Q: What are the two sequences?

A: The target is a DUF2141 domain-containing protein from Glaciecola: MNLFQQLTLGSILVLSATAFTQAAEIQLTVSNIQVAKGSIQIAIFNSEETYNNGKAVVTKSIKVTADKLDVSFPNLIDGEYAIKLLHDENDNGRLDTNLVGMPTEGYGFSNNAGRFGPASYADANFAVVGDTPITINIR

The starting design is a 91-residue minibinder: DEIIEEALNYIIKNAKIPQPSNWIAFGMKRALEELKKEGDKFSKEIRERIEEILKLLDEVQKMDYKSEEAKKLWKVFLKKVEELEKLIKSQ

Q: Where do they meet?

A: Mainly at two target loops, Leu99 to Pro103 and Arg115 to Ser120, with strand residues Tyr107 and Phe109. The binder's first two helices surround the target's Phe116, and binder Trp23 lies against Pro103, Tyr107, Phe109, Gly117 and Pro118. All structures and outcomes here are computed, and no binding has been measured.

Q: What happens with the binder edits Ala7Val, Asn22Phe and Arg30Gln?

A: The modelled interaction gets weaker, and the mutant has no reliable placement. Ala7 rests on the target's Phe116, Asn22 grazes Val100, and Arg30 hydrogen-bonds to Tyr107. Shorter glutamine may not reach, but the edits can't be separated.

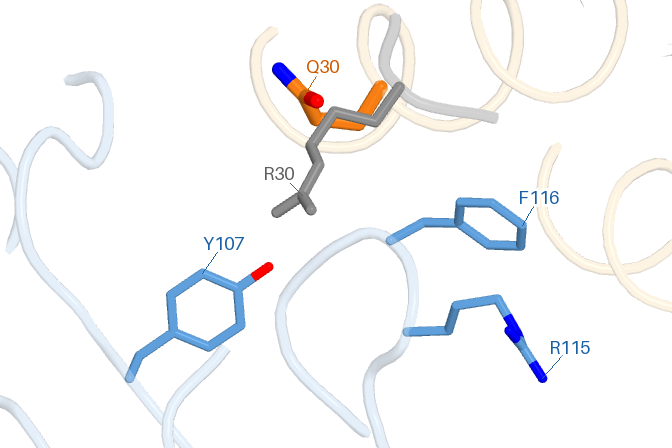
Arg30Gln overlaid on the earlier pose near Tyr107 and Phe116, with the old side chain gray, the new one orange and target residues blue. Only one of the repeated predictions is pictured each time, with dashes for its possible hydrogen bonds; the description keeps to bonds found in a majority of the models.

Q: And Lys13Ile, Ile24Val and Phe26Tyr?

A: This mutant is a far better predicted binder and becomes the working design. Tyr26 keeps phenylalanine's contact with the target's Met102 and adds Val100, Val24 still meets Pro118, and Ile13 brushes Ser120 and Ala122. Broader coverage of the hydrophobic loop may help, though no edit is isolated.

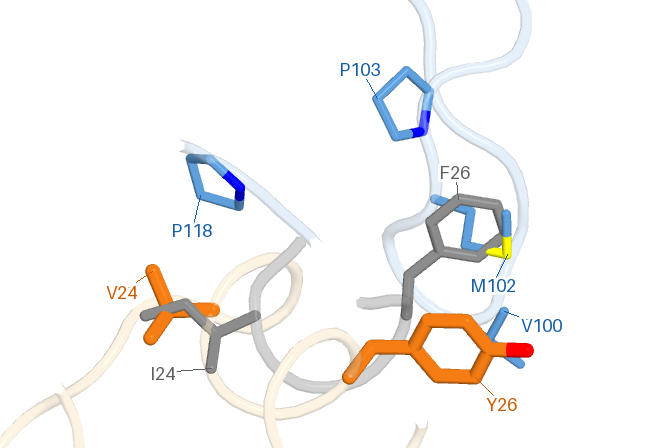
Phe26Tyr and Ile24Val with target Val100, Met102 and Pro118.

Q: What about Ala7His, in helix 1?

A: The modelled interface deteriorates sharply, leaving no trustworthy pose. Alanine's methyl group sits against the target's Phe116, where a ring probably has no room.

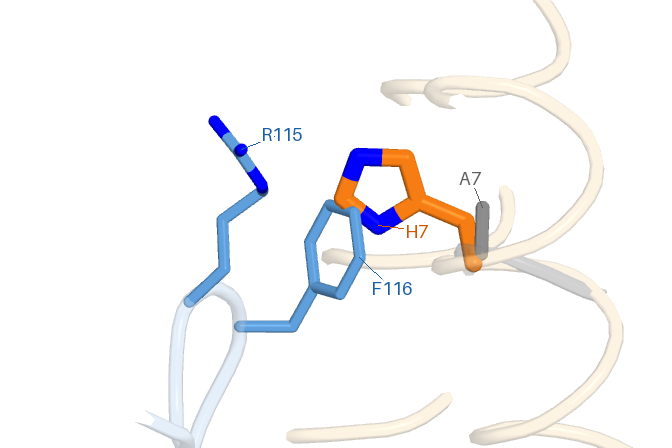
Ala7His overlaid on the earlier pose, beside target Arg115 and Phe116.

Q: Asn22Lys, in helix 2?

A: The modelled interaction gets stronger, and the edit is kept. Asparagine grazes the target's Val100 and Gly101, lysine Leu99 and Val100. Neighbouring Trp23 gains Gly101 and Met102, so the benefit may be indirect, from a closer fit to that loop.

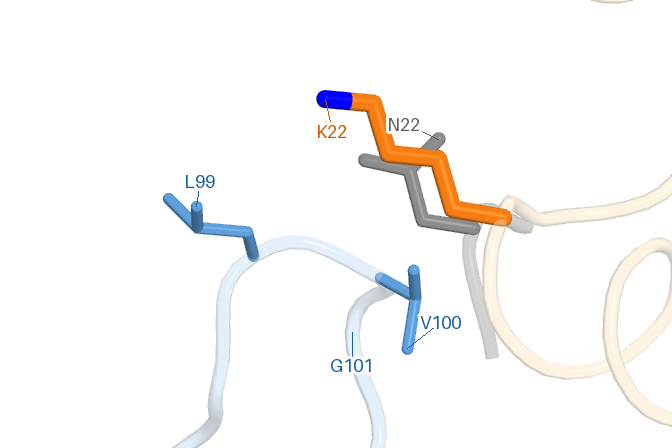
Asn22Lys with target Leu99, Val100 and Gly101.

Q: How does Ile3Tyr fare?

A: It is a poorer predicted binder and is dropped. Both side chains lie against the target's Arg115, so the contacts don't explain the loss.

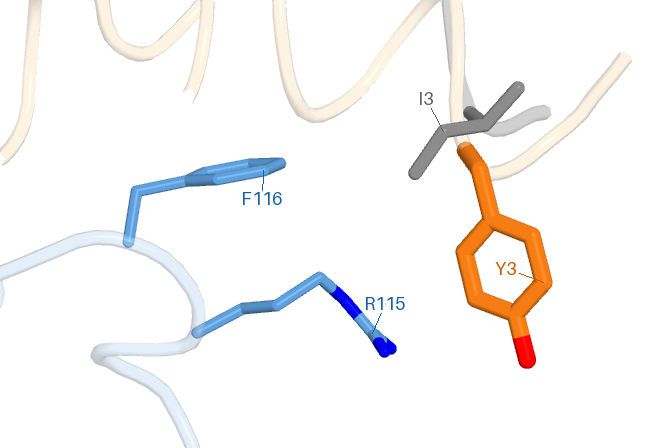
Ile3Tyr beside target Arg115 and Phe116.

Q: Ile17Leu, in a binder loop?

A: The modelled interface is essentially unchanged, so isoleucine stays. It has no lasting target contact, and leucine only skims Asn52.

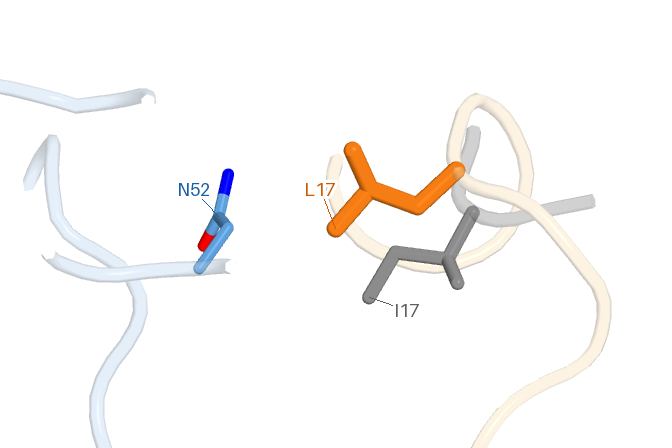
Ile17Leu near target Asn52.

Q: What of Ile3Lys, Glu6Ala and Trp23Phe?

A: The modelled interaction gets much weaker, with no dependable pose. Alanine can't keep Glu6's salt bridge to the target's Arg115, lysine replaces Ile3 with a like charge beside that arginine, and phenylalanine offers less surface than Trp23. Any of these could matter.

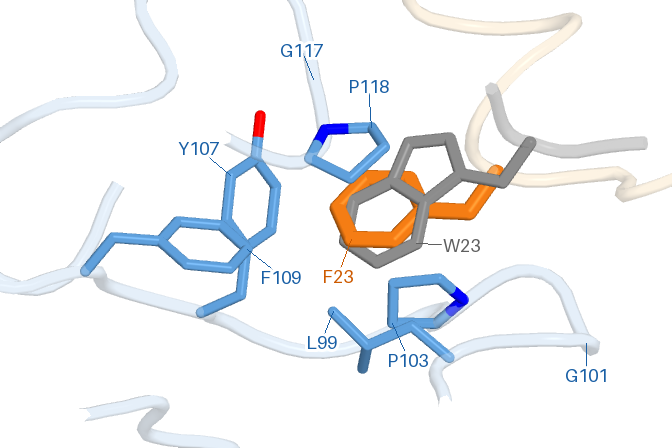
Trp23Phe with target Pro103, Tyr107, Phe109 and Pro118.

Q: Glu6Tyr, Lys22Trp and Gly27Met?

A: The result is a far poorer predicted binder that finds no convincing position. The acid paired with the target's Arg115 is gone, tryptophan adds bulk where lysine grazes Leu99, and methionine may crowd Phe116 and Gly117, which Gly27 lightly touches.

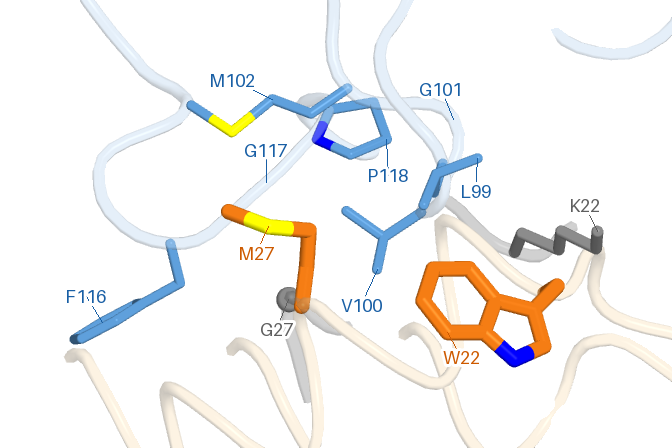
Lys22Trp and Gly27Met overlaid on the earlier pose, near target Leu99, Val100 and Phe116.

Q: Ile13Lys, Gly27Ser and Arg30Glu?

A: The modelled interface deteriorates badly, and the placement is uncertain. In the working design, Arg30 hydrogen-bonds to the backbone of the target's Phe116, and glutamate can't act as that donor. Losing isoleucine near Ser120 or enlarging Gly27 may also contribute.

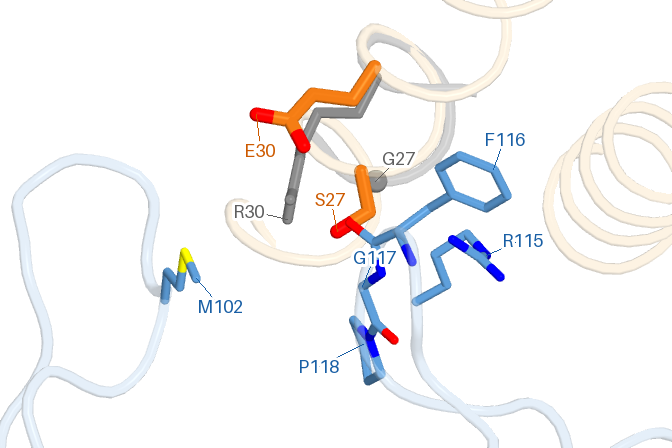
Arg30Glu and Gly27Ser overlaid on the earlier pose, near target Phe116 and Gly117.

Q: Ala7Ile, Ile13Val and Glu34Asn?

A: This mutant is a much poorer predicted binder, without a settled pose. Ala7 and Glu34 both flank the target's Phe116, while Ile13 is peripheral. Crowding at position 7 would fit the histidine result, but isn't isolated here.

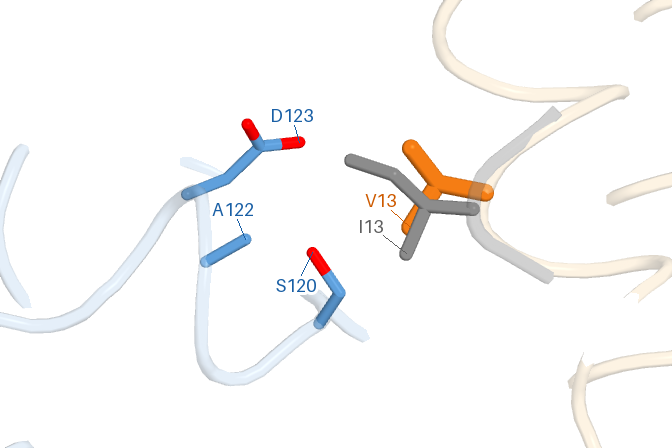
Ile13Val near target Ser120, Ala122 and Asp123.

Q: Met28Ile, in helix 2?

A: Predicted binding stays about level, and methionine is retained. Neither side chain makes steady contact with the target.

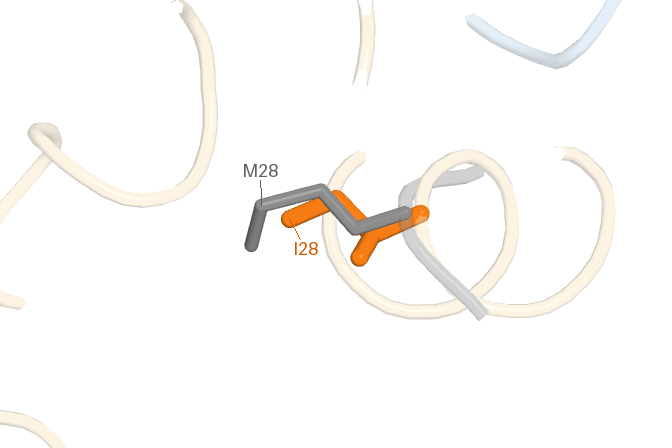
Met28Ile, with no target residue close enough to draw.

Q: Tyr10Phe, Ile13Glu and Arg30Tyr?

A: The modelled interaction gets far weaker. Phe10 and Tyr30 still touch the target's Phe116, but the hydrogen bonds from Tyr10 to Pro118's backbone and Arg30 to Phe116's backbone disappear. Position 13 loses its light contacts, and Ile3 leaves Arg115. Packing alone seems insufficient here.

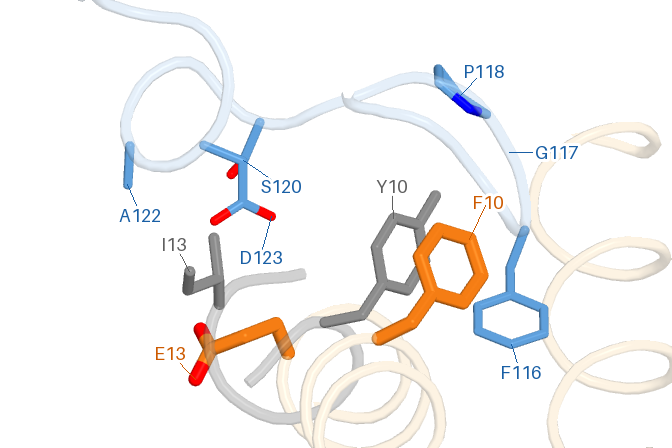
Tyr10Phe and Ile13Glu with target Phe116, Pro118 and Ser120.

Q: What does Ala7Thr do?

A: The modelled interface deteriorates greatly. Threonine still meets the target's Phe116, but Ile3 and Glu6 stop packing against Arg115, which gains a salt bridge with binder Glu34. Even a small branched side chain seems to disturb helix 1's fit.

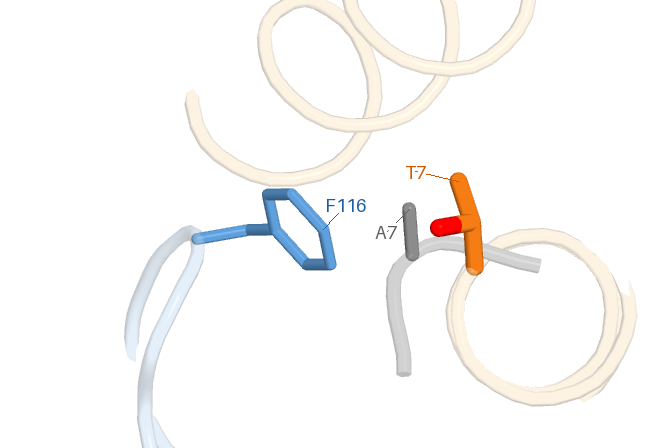
Ala7Thr against target Phe116.

Q: Tyr26Glu, Gly27Ala and Leu32Phe?

A: Together they make a poorer predicted binder. Glu26 keeps the target's Met102 but loses Val100, Ala27 presses on Phe116, and position 32 stays out of contact. Arg30 gains Met102, while Tyr10 loses Gly117 and Trp23 loses Gly101. The charge may suit this hydrophobic patch poorly, or the added methyl may shift the helix.

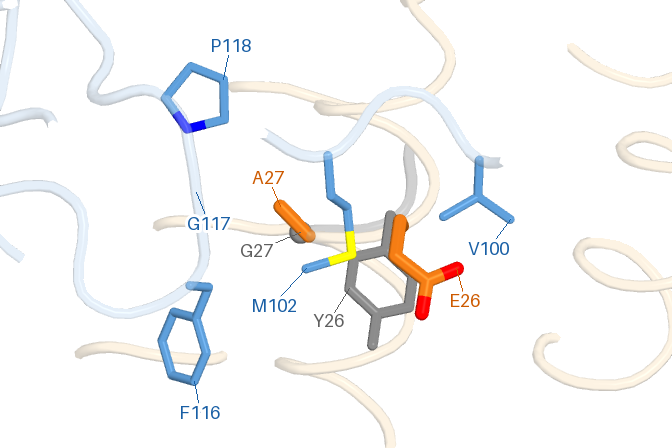
Tyr26Glu and Gly27Ala with target Val100, Met102 and Phe116.

Q: Ile3Glu, Trp23Leu and Ala31Val?

A: The modelled interaction becomes much weaker, and no clear pose emerges. Leucine probably can't span Trp23's broad patch, though valine also adds bulk against the target's Phe116, and Ile3's hydrophobic contact with Arg115 is replaced.

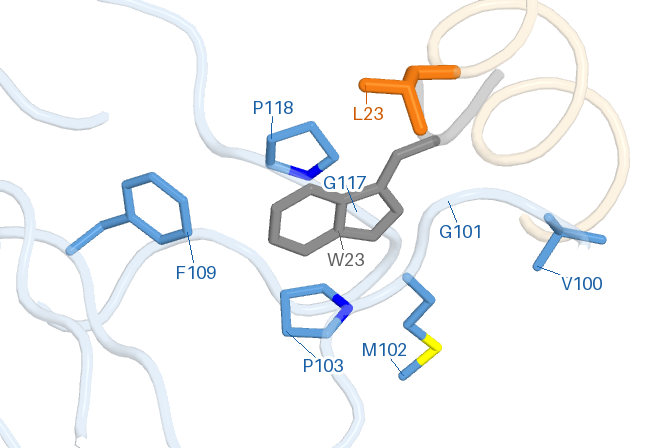
Trp23Leu overlaid on the earlier pose, near target Pro103, Phe109 and Pro118.

Q: Ile17Leu together with Val60Ile and Gln61Arg, both in helix 3?

A: The modelled interface improves, and all three edits enter the working design. None of the old residues steadily touches the target. Now Leu17 skims Asn52 and Arg61 brushes Val100, while Ile60 makes no contact. Ile17Leu alone is neutral, which points toward the helix 3 edits or the combination, but such faint contacts explain little.

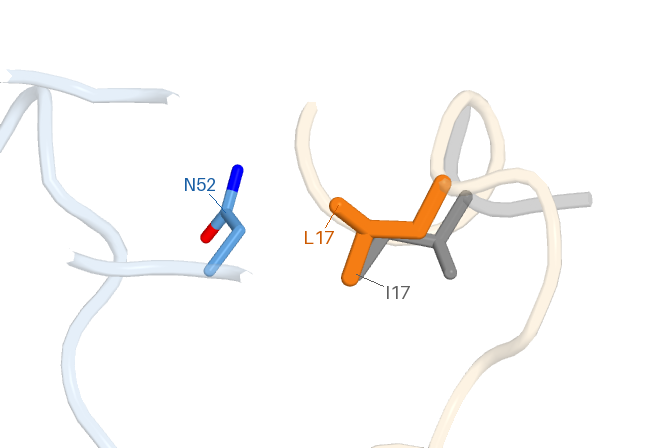
Ile17Leu beside target Asn52.

Q: Lys22Tyr, Ala31Leu and Glu34Lys?

A: This is a far poorer predicted binder, with its position unresolved. Ala31 and Glu34 both line the target's Phe116, so leucine may crowd the ring, and Lys34 may be repelled by nearby Arg115. Tyrosine also adds bulk where Lys22 grazes Val100.

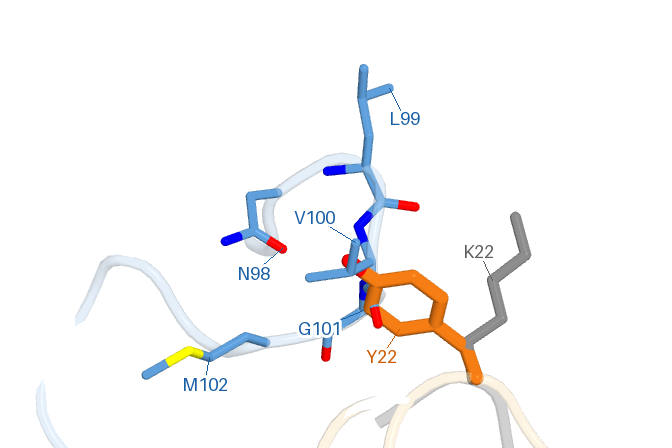
Lys22Tyr overlaid on the earlier pose, near target Leu99, Val100 and Gly101.

Q: Which design is best overall?

A: The one carrying Lys13Ile, Ile17Leu, Asn22Lys, Ile24Val, Phe26Tyr, Val60Ile and Gln61Arg. It is a far better predicted binder than the start, with a confidently modelled interface: DEIIEEALNYIIINAKLPQPSKWVAYGMKRALEELKKEGDKFSKEIRERIEEILKLLDEIRKMDYKSEEAKKLWKVFLKKVEELEKLIKSQ

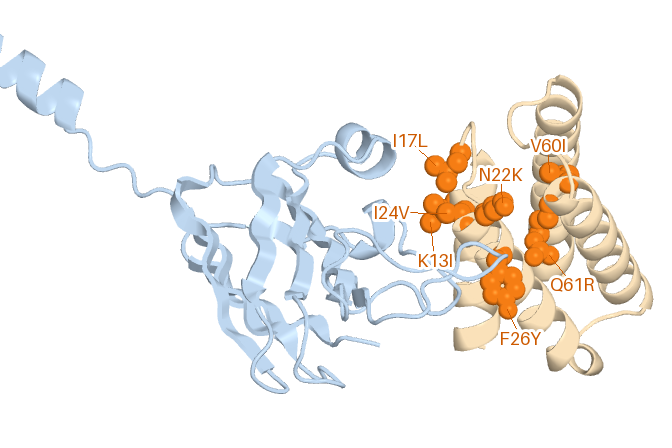
The final complex, with the target pale blue, the binder pale orange and side chains that differ from the start as orange spheres.

Q: So what does this target want from a binder?

A: The predictions favor a snug pocket for its Phe116, with small binder residues at Ala7, Gly27 and Ala31, bordered by Ile3, Tyr10, Arg30 and Glu34. They favor Trp23's large ring across Gly101 to Pro103, Tyr107, Phe109, Gly117 and Pro118, with its backbone hydrogen-bonded to Val100. Beside it, Tyr26 covers Val100, Val24 meets Pro118, and lysine does better than asparagine at position 22. The favored polar anchors are an acid at 6 for the target's Arg115, and donors at 10 and 30 for the backbone of Pro118 and Phe116.

The clearest things to avoid are larger side chains at position 7 and tyrosine at 3. Shrinking Trp23, enlarging Gly27 or Ala31, putting aromatics at 22 and removing the polar anchors also accompany weaker predicted binding, though only in combination with other edits.